Interviewer: The target is a sulfur carrier protein from Actinomycetes: MSGGDQAHGTGRARLRITLNGEPHDADPGTTVRGLVEHVTGHRVGDDGHRPDGGRLGVAVAVDETVVPRSRWSARTLVDGERVDVVTAVQGG

The starting nanobody, numbered sequentially along its chain, is: DVQLQASGGGSVQAGGSLRLSCVASQNISRFLLLGWYRQVPGSQRERVALIILDLTRYAGSVEGRFTISRDNAKNSIYLQMNNLKPEDSAVYYCRATDDRGYWGQGTQVTVSS

The two are predicted to dock like this:
Amino acid sequence: MSGGDQAHGTGRARLRITLNGEPHDADPGTTVRGLVEHVTGHRVGDDGHRPDGGRLGVAVAVDETVVPRSRWSARTLVDGERVDVVTAVQGG
Amino acid sequence: DVQLQASGGGSVQAGGSLRLSCVASQNISRFLLLGWYRQVPGSQRERVALIILDLTRYAGSVEGRFTISRDNAKNSIYLQMNNLKPEDSAVYYCRATDDRGYWGQGTQVTVSS
């Protein structure tokens, strides 16, 4: 079934990373902030917090180095990196 | 300059339990990532359980059976392993990371059917 054009690296130079233990394709220039938005489904501001003030219980490590929330918008992913995005189960 | 001493491995029958301990030579509250990893001969070392800041993450194969914890007062990281299976047999390593990564020496876990 070819009905889902997902982030699978078709027709563009895409990054191939490991996200929470699974292969994941991302556009060049994707930041940790963008990846957190993808994983959580919430908008994330440049400071790593939700613009609407809601809670965002997330921790991120890239190749086992923690990326602090204040650095998410500046941390660009690199092909082959292993990313762990750990979320608290939250209602909001 | 940071040393990690892992212990608690051994031989158990399938369905059994073990508790691994890892004692750090320095205050573990300084480390932002703590974890347990395992390795079988001929394979790469794999993540088993992580504490990243205050949040935990488990490999799918161990979720619900293993629990990682820490005791900052004892500078210790633990892995409680329940309902062990033969595929859990491996050398287990603890890790602590701030700006550098430190590994413990391994402790062997052998699970027989």

All structures and binding outcomes here are computed rather than measured.

What does L33Q in the binder's CDR1 do?

Designer: It is predicted to bind worse. Leu33 rests against the target's Glu64, and with glutamine there is no reliable pose. A nonpolar surface may suit this spot better than an amide, even beside an acidic residue.

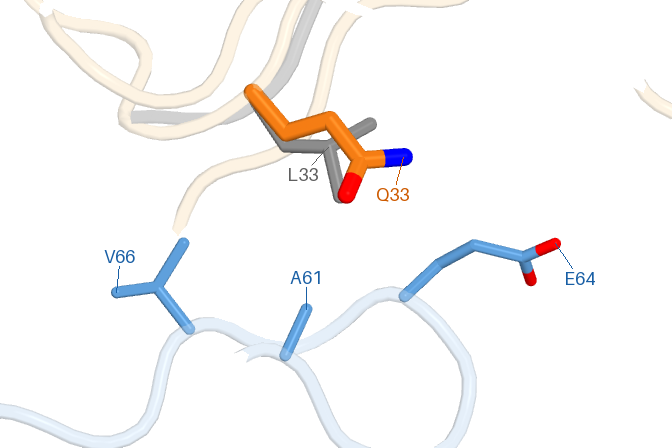
L33Q laid onto the earlier pose near Ala61, Glu64 and Val66, with the old side chain gray, the new one orange and target residues blue. These views use one predicted model apiece and draw its polar contacts as dashes; the text follows the consensus of the predictions, so the two can differ.

Interviewer: And L34M, next door?

Designer: That ranks far better and becomes the running best. Neither leucine nor methionine holds a steady contact with the target. Elsewhere, the binder's Leu50 now meets the target's Asp84, while the binder's Tyr37 stops packing against Glu64. The effect may be indirect, through the nanobody's own packing, but the contacts don't explain its size.

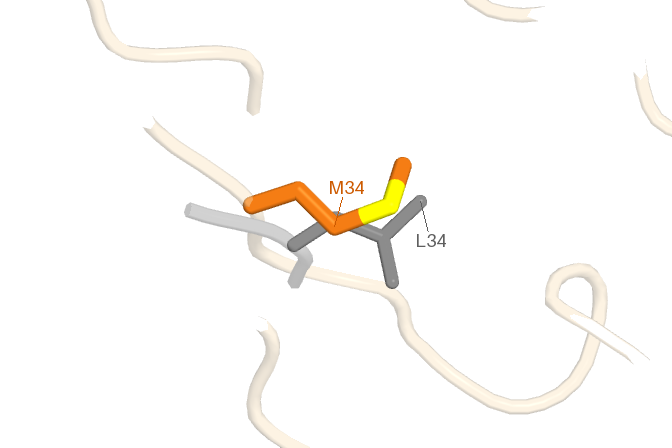
Close-up of L34M, with no target residue near enough to draw.

Interviewer: How does L55F in CDR2 fare?

Designer: Far worse, by prediction. Leu55 lies across the target's Gly57, Val58, Ala59, Val86 and Ala88, a largely nonpolar patch. Phenylalanine keeps all of these and adds Thr87, but the binder's Leu50 loses Asp84. The ring may be too bulky to settle without disturbing its neighbours.

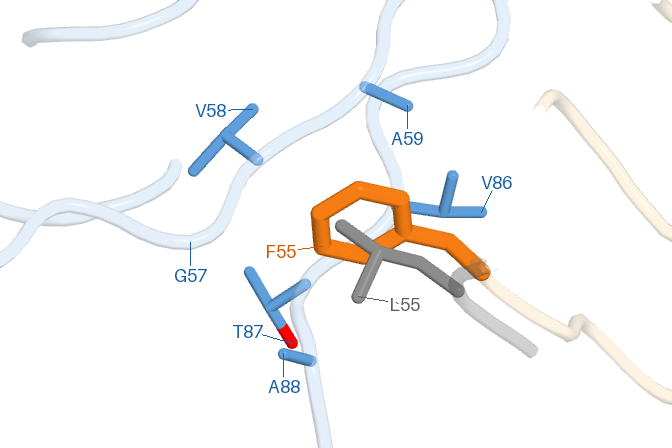
L55F beside the target's Gly57, Val58, Ala59, Val86, Thr87 and Ala88.

Interviewer: What about L32Y together with L55D?

Designer: The pair ranks far worse, with no dependable pose. In the running best, Leu32 touches the target's Val66 and Leu55 covers the nonpolar patch. Burying aspartate's charge there would probably be costly, though this variant can't separate that from the tyrosine's effect.

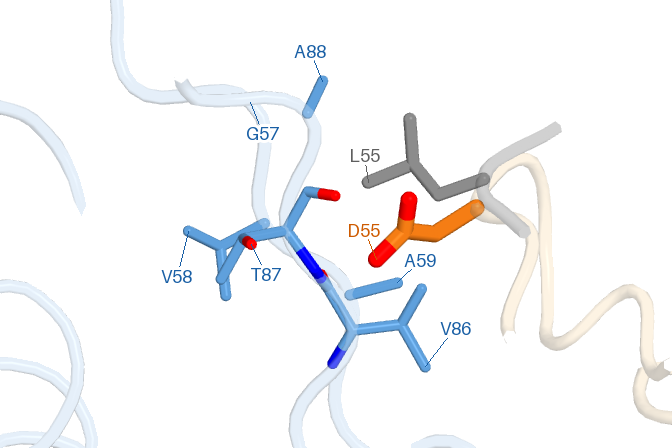
L55D laid onto the earlier pose, near the target's Val58, Ala59, Val86 and Ala88.

Interviewer: And L55V on its own?

Designer: Predicted binding is far worse, and the binder can't be placed with confidence. Valine is nonpolar, but it is shorter than leucine and branches nearer the backbone, so it may not span the patch from Gly57 to Ala88.

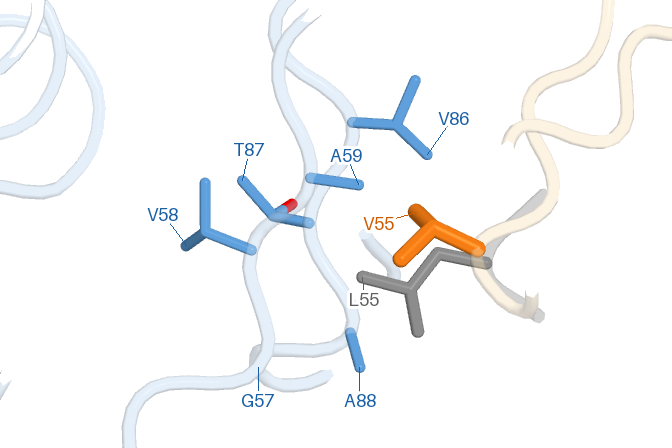
L55V overlaid on the earlier pose, facing the target's Gly57 to Ala59 and Val86 to Ala88.

Interviewer: Also in CDR2, what comes of R57I?

Designer: It ranks worse. Isoleucine touches the target's Asn20 and Val86, just as arginine does. Within the binder, Tyr37 regains its packing on the target's Glu64, but Leu50 loses Asp84 and Leu55 loses Ala59. Arginine's length, or its charge near an acidic surface, may help seat the loop.

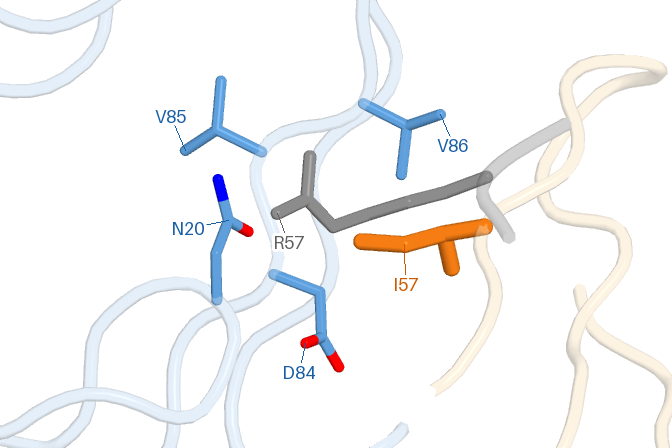
R57I with the target's Asn20, Asp84, Val85 and Val86.

Interviewer: What happens with R95S in CDR3?

Designer: This variant is predicted to bind far worse. Arg95 lies against the target's Glu64 and forms a salt bridge with it. Serine has neither the reach nor the charge for that, which probably explains why no clear pose emerges.

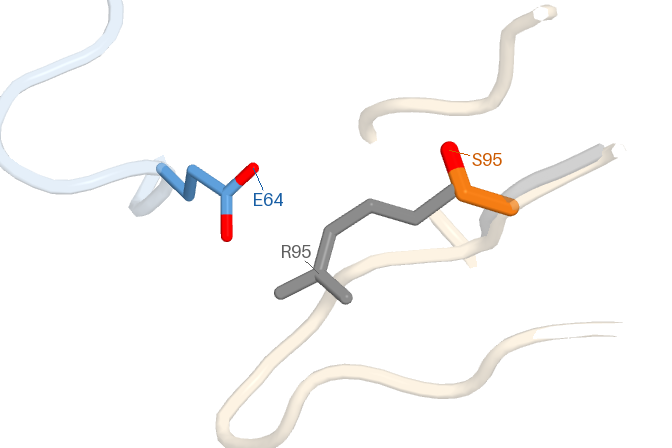
R95S set onto the earlier pose, near the target's Glu64.

Interviewer: Back in CDR2, how does L55Q do?

Designer: It ranks far worse, leaving the pose uncertain. Glutamine is roughly leucine's size, but it would bring a polar amide to the target's Val58, Ala59 and Val86, whose side chains offer no hydrogen bonds.

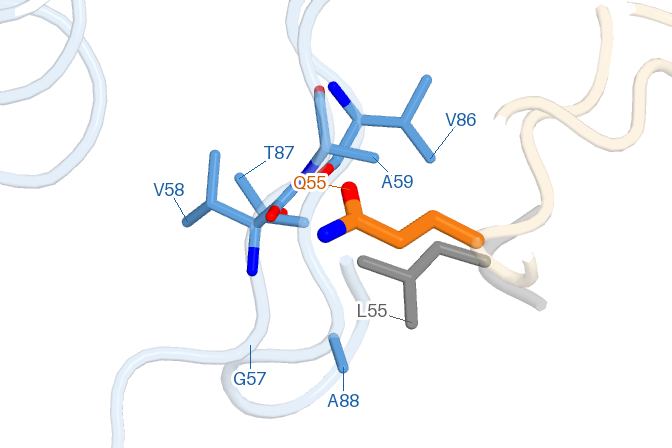
L55Q laid onto the earlier pose, near the target's Val58, Ala59, Val86 and Ala88.

Interviewer: And L32D in CDR1?

Designer: The prediction is for far worse binding. Leu32 makes a hydrophobic contact with the target's Val66, and aspartate yields no trustworthy pose. A carboxylate is a poor partner for valine, and the target's nearby Glu64 might also repel it.

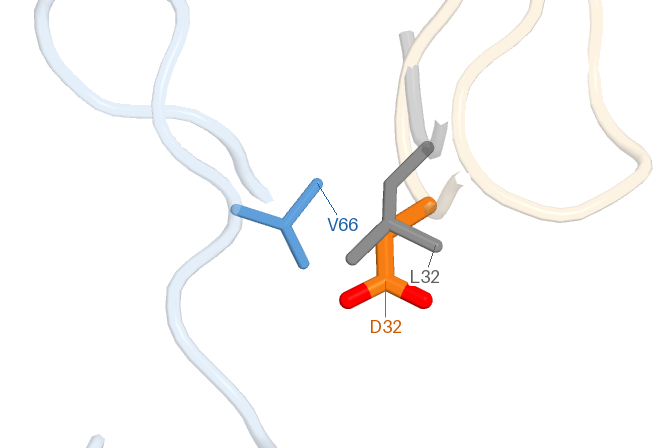
Close-up of L32D with the target's Val66.

Interviewer: Suppose L55I is combined with R95G?

Designer: Together they rank far worse, without a convincing pose. Glycine removes the side chain that pairs with the target's Glu64, and isoleucine changes the shape presented to the nonpolar patch. Losing Arg95 could be enough, judging by R95S, so this says little about isoleucine alone.

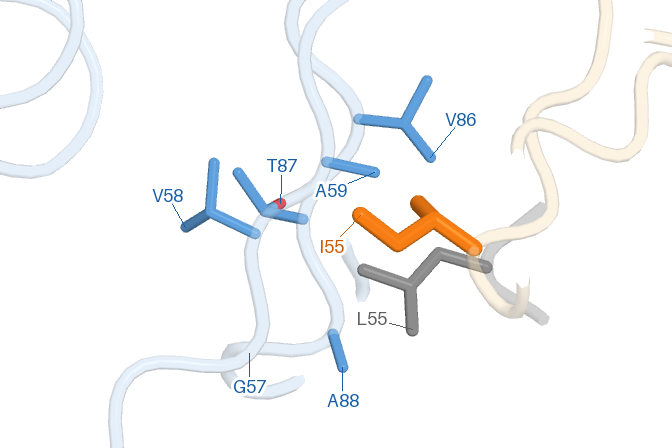
L55I overlaid on the earlier pose, beside the target's Gly57 to Ala59 and Val86 to Ala88.

Interviewer: What does I52L in CDR2 give?

Designer: It is predicted to bind better, so it joins Met34 in the running best. Ile52 touches the target's Ala59 and Val86. Leucine keeps both and also reaches Val60 and Ala61. Since the two residues are isomers, the gain probably comes from shape, with a branch farther from the backbone fitting this nonpolar strand more closely.

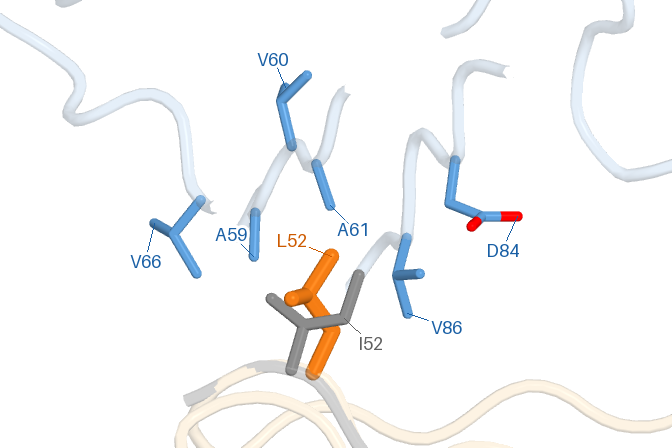
I52L among the target's Ala59, Val60, Ala61, Val66, Asp84 and Val86.

Interviewer: And D99S in CDR3?

Designer: It ranks about the same and isn't carried forward. Neither aspartate nor serine has a lasting contact with the target, and the charge here seems to matter little.

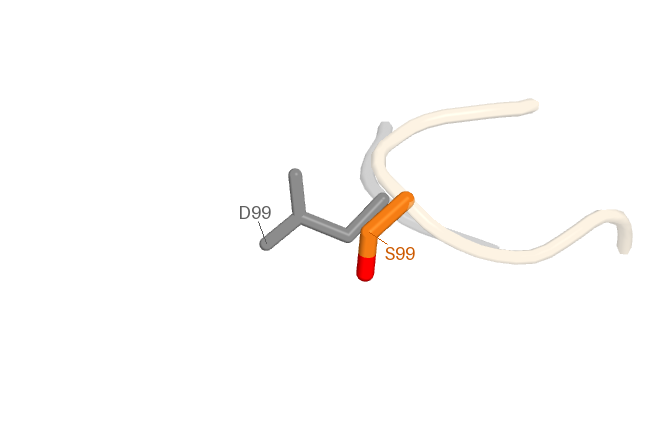
Close-up of D99S, with no target residue within drawing range.

Interviewer: How about L50V in CDR2 with T97A in CDR3?

Designer: That combination is expected to bind far worse. In the running best, Leu50 leans on the target's Asp84 and Thr97 on its Glu64, while the variant has no reliable pose. Both substitutions shorten a contacting side chain and may leave gaps, but either could be responsible.

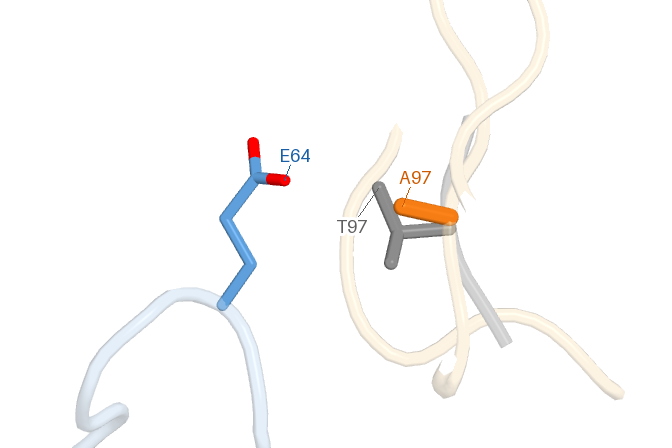
T97A laid onto the earlier pose, near the target's Glu64.

Interviewer: What is the result for R57S?

Designer: It ranks far worse, and its placement is uncertain. Serine is probably too small to replace arginine against the target's Asn20 and Val86. Isoleucine keeps those contacts and costs less, which suggests that bulk supplies part of what this position needs.

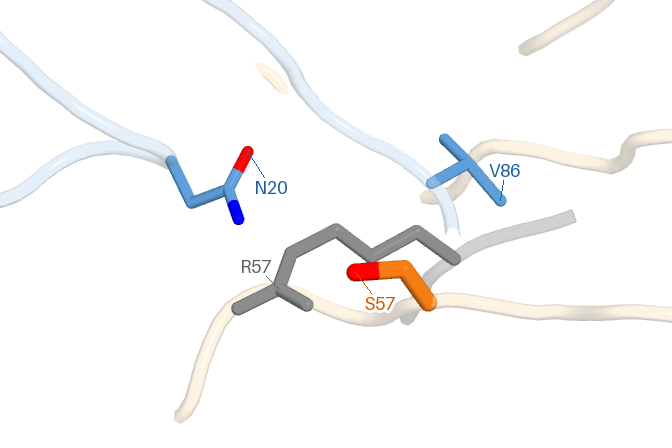
R57S with the target's Asn20 and Val86.

Interviewer: And L50S with L53V, both in CDR2?

Designer: They are predicted to bind far worse, and the pose shifts. Leu50's contact with the target's Asp84 gives way to a hydrogen bond from Ser50 to Glu64. Leu53 sits firmly on the target's Ala59 and Val66, whereas Val53 only grazes Ala59 and Val86.

The binder's Arg47 switches its salt bridge from Asp84 to Glu64, and its Thr97 picks up Val66, but its Leu52 loses Val60 and its Leu55 loses Val58. The new polar contacts apparently don't make up for weaker nonpolar packing, though neither substitution can be singled out.

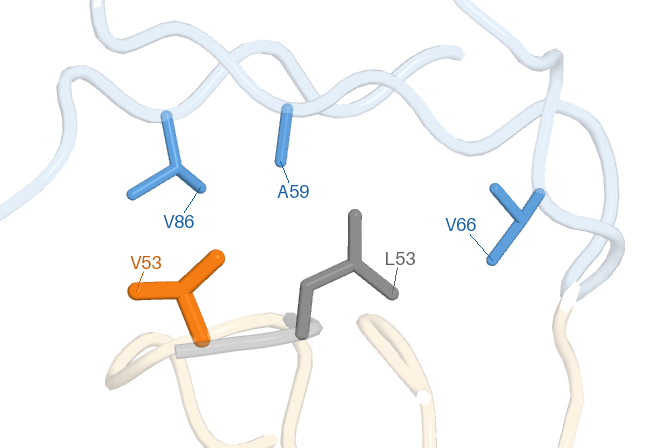
L53V near the target's Ala59, Val66 and Val86.

Interviewer: What do L32P and T97V do together?

Designer: The variant ranks better, and both enter the running best. Proline keeps leucine's contact with the target's Val66, and valine keeps threonine's with Glu64. The new contacts are elsewhere, at the target's Gln90: the binder's Arg57 lies against it, while the Tyr58 backbone and framework Glu63 hydrogen-bond to it. Proline may stiffen CDR1, and valine swaps a hydroxyl for a methyl, but the credit can't be divided.

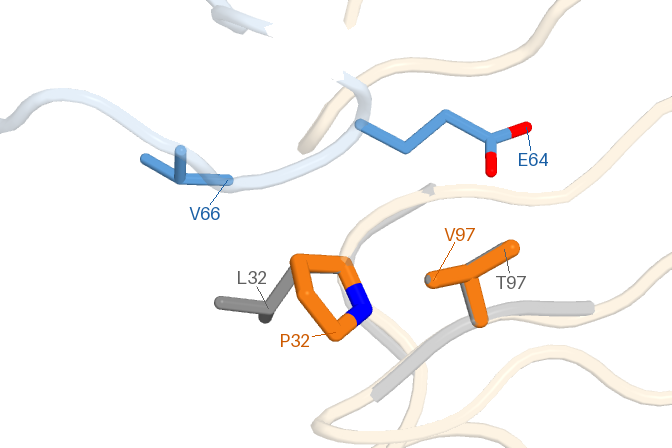
L32P and T97V with the target's Glu64 and Val66.

Interviewer: And L50Y in CDR2?

Designer: It is predicted to bind far worse, with no credible pose. Leu50 fits against the target's Asp84, and tyrosine's large ring may crowd that space.

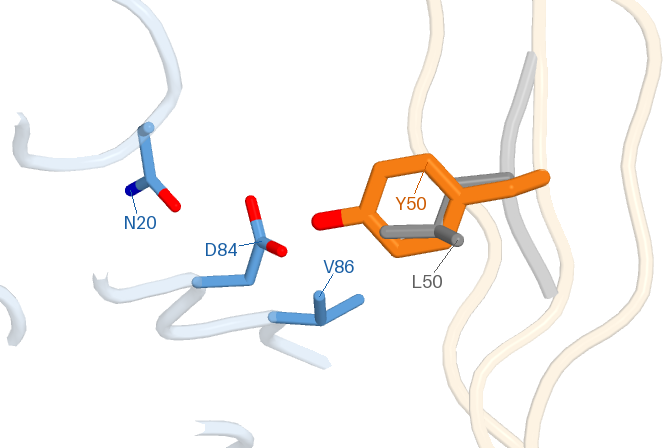
L50Y laid onto the earlier pose, near the target's Asn20, Asp84 and Val86.

Interviewer: Which design comes out best overall?

Designer: The one carrying L32P, L34M, I52L and T97V. It ranks far better than the start, and its interface is predicted with confidence.

Its sequence is: DVQLQASGGGSVQAGGSLRLSCVASQNISRFPLMGWYRQVPGSQRERVALILLDLTRYAGSVEGRFTISRDNAKNSIYLQMNNLKPEDSAVYYCRAVDDRGYWGQGTQVTVSS

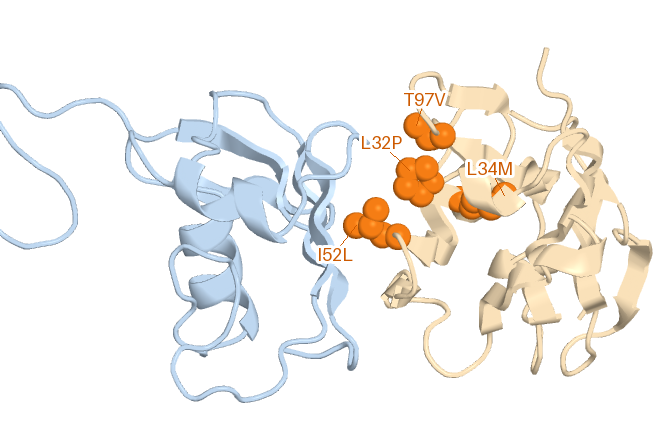
The final complex, with the target pale blue, the binder pale orange and side chains that differ from the start as orange spheres.

Interviewer: What does this target want from a binder?

Designer: The predictions favor closely fitted aliphatic side chains over the target's nonpolar strands. The binder's Leu52, Leu53 and Leu55 cover the surface around Ala59, Val66 and Val86. Leucine is preferred to isoleucine at 52, and at 55 it outranks aromatic, shorter and polar replacements.

Around that core, they favor Arg95 paired with the target's Glu64, and the model also pairs framework Arg47 with Asp84. Those acidic residues take nonpolar packing too, from the binder's Leu33 and Val97 at Glu64 and its Leu50 at Asp84. Position 57 does best with arginine, which reaches the target's Asn20, Val86 and Gln90. Proline at 32, tested only alongside Val97, suits the target's Val66, and Met34 is favored despite having no steady contact.

The predictions argue against an acid at 32, glutamine at 33, rings at 50 or 55, and shortening the arginines at 57 and 95.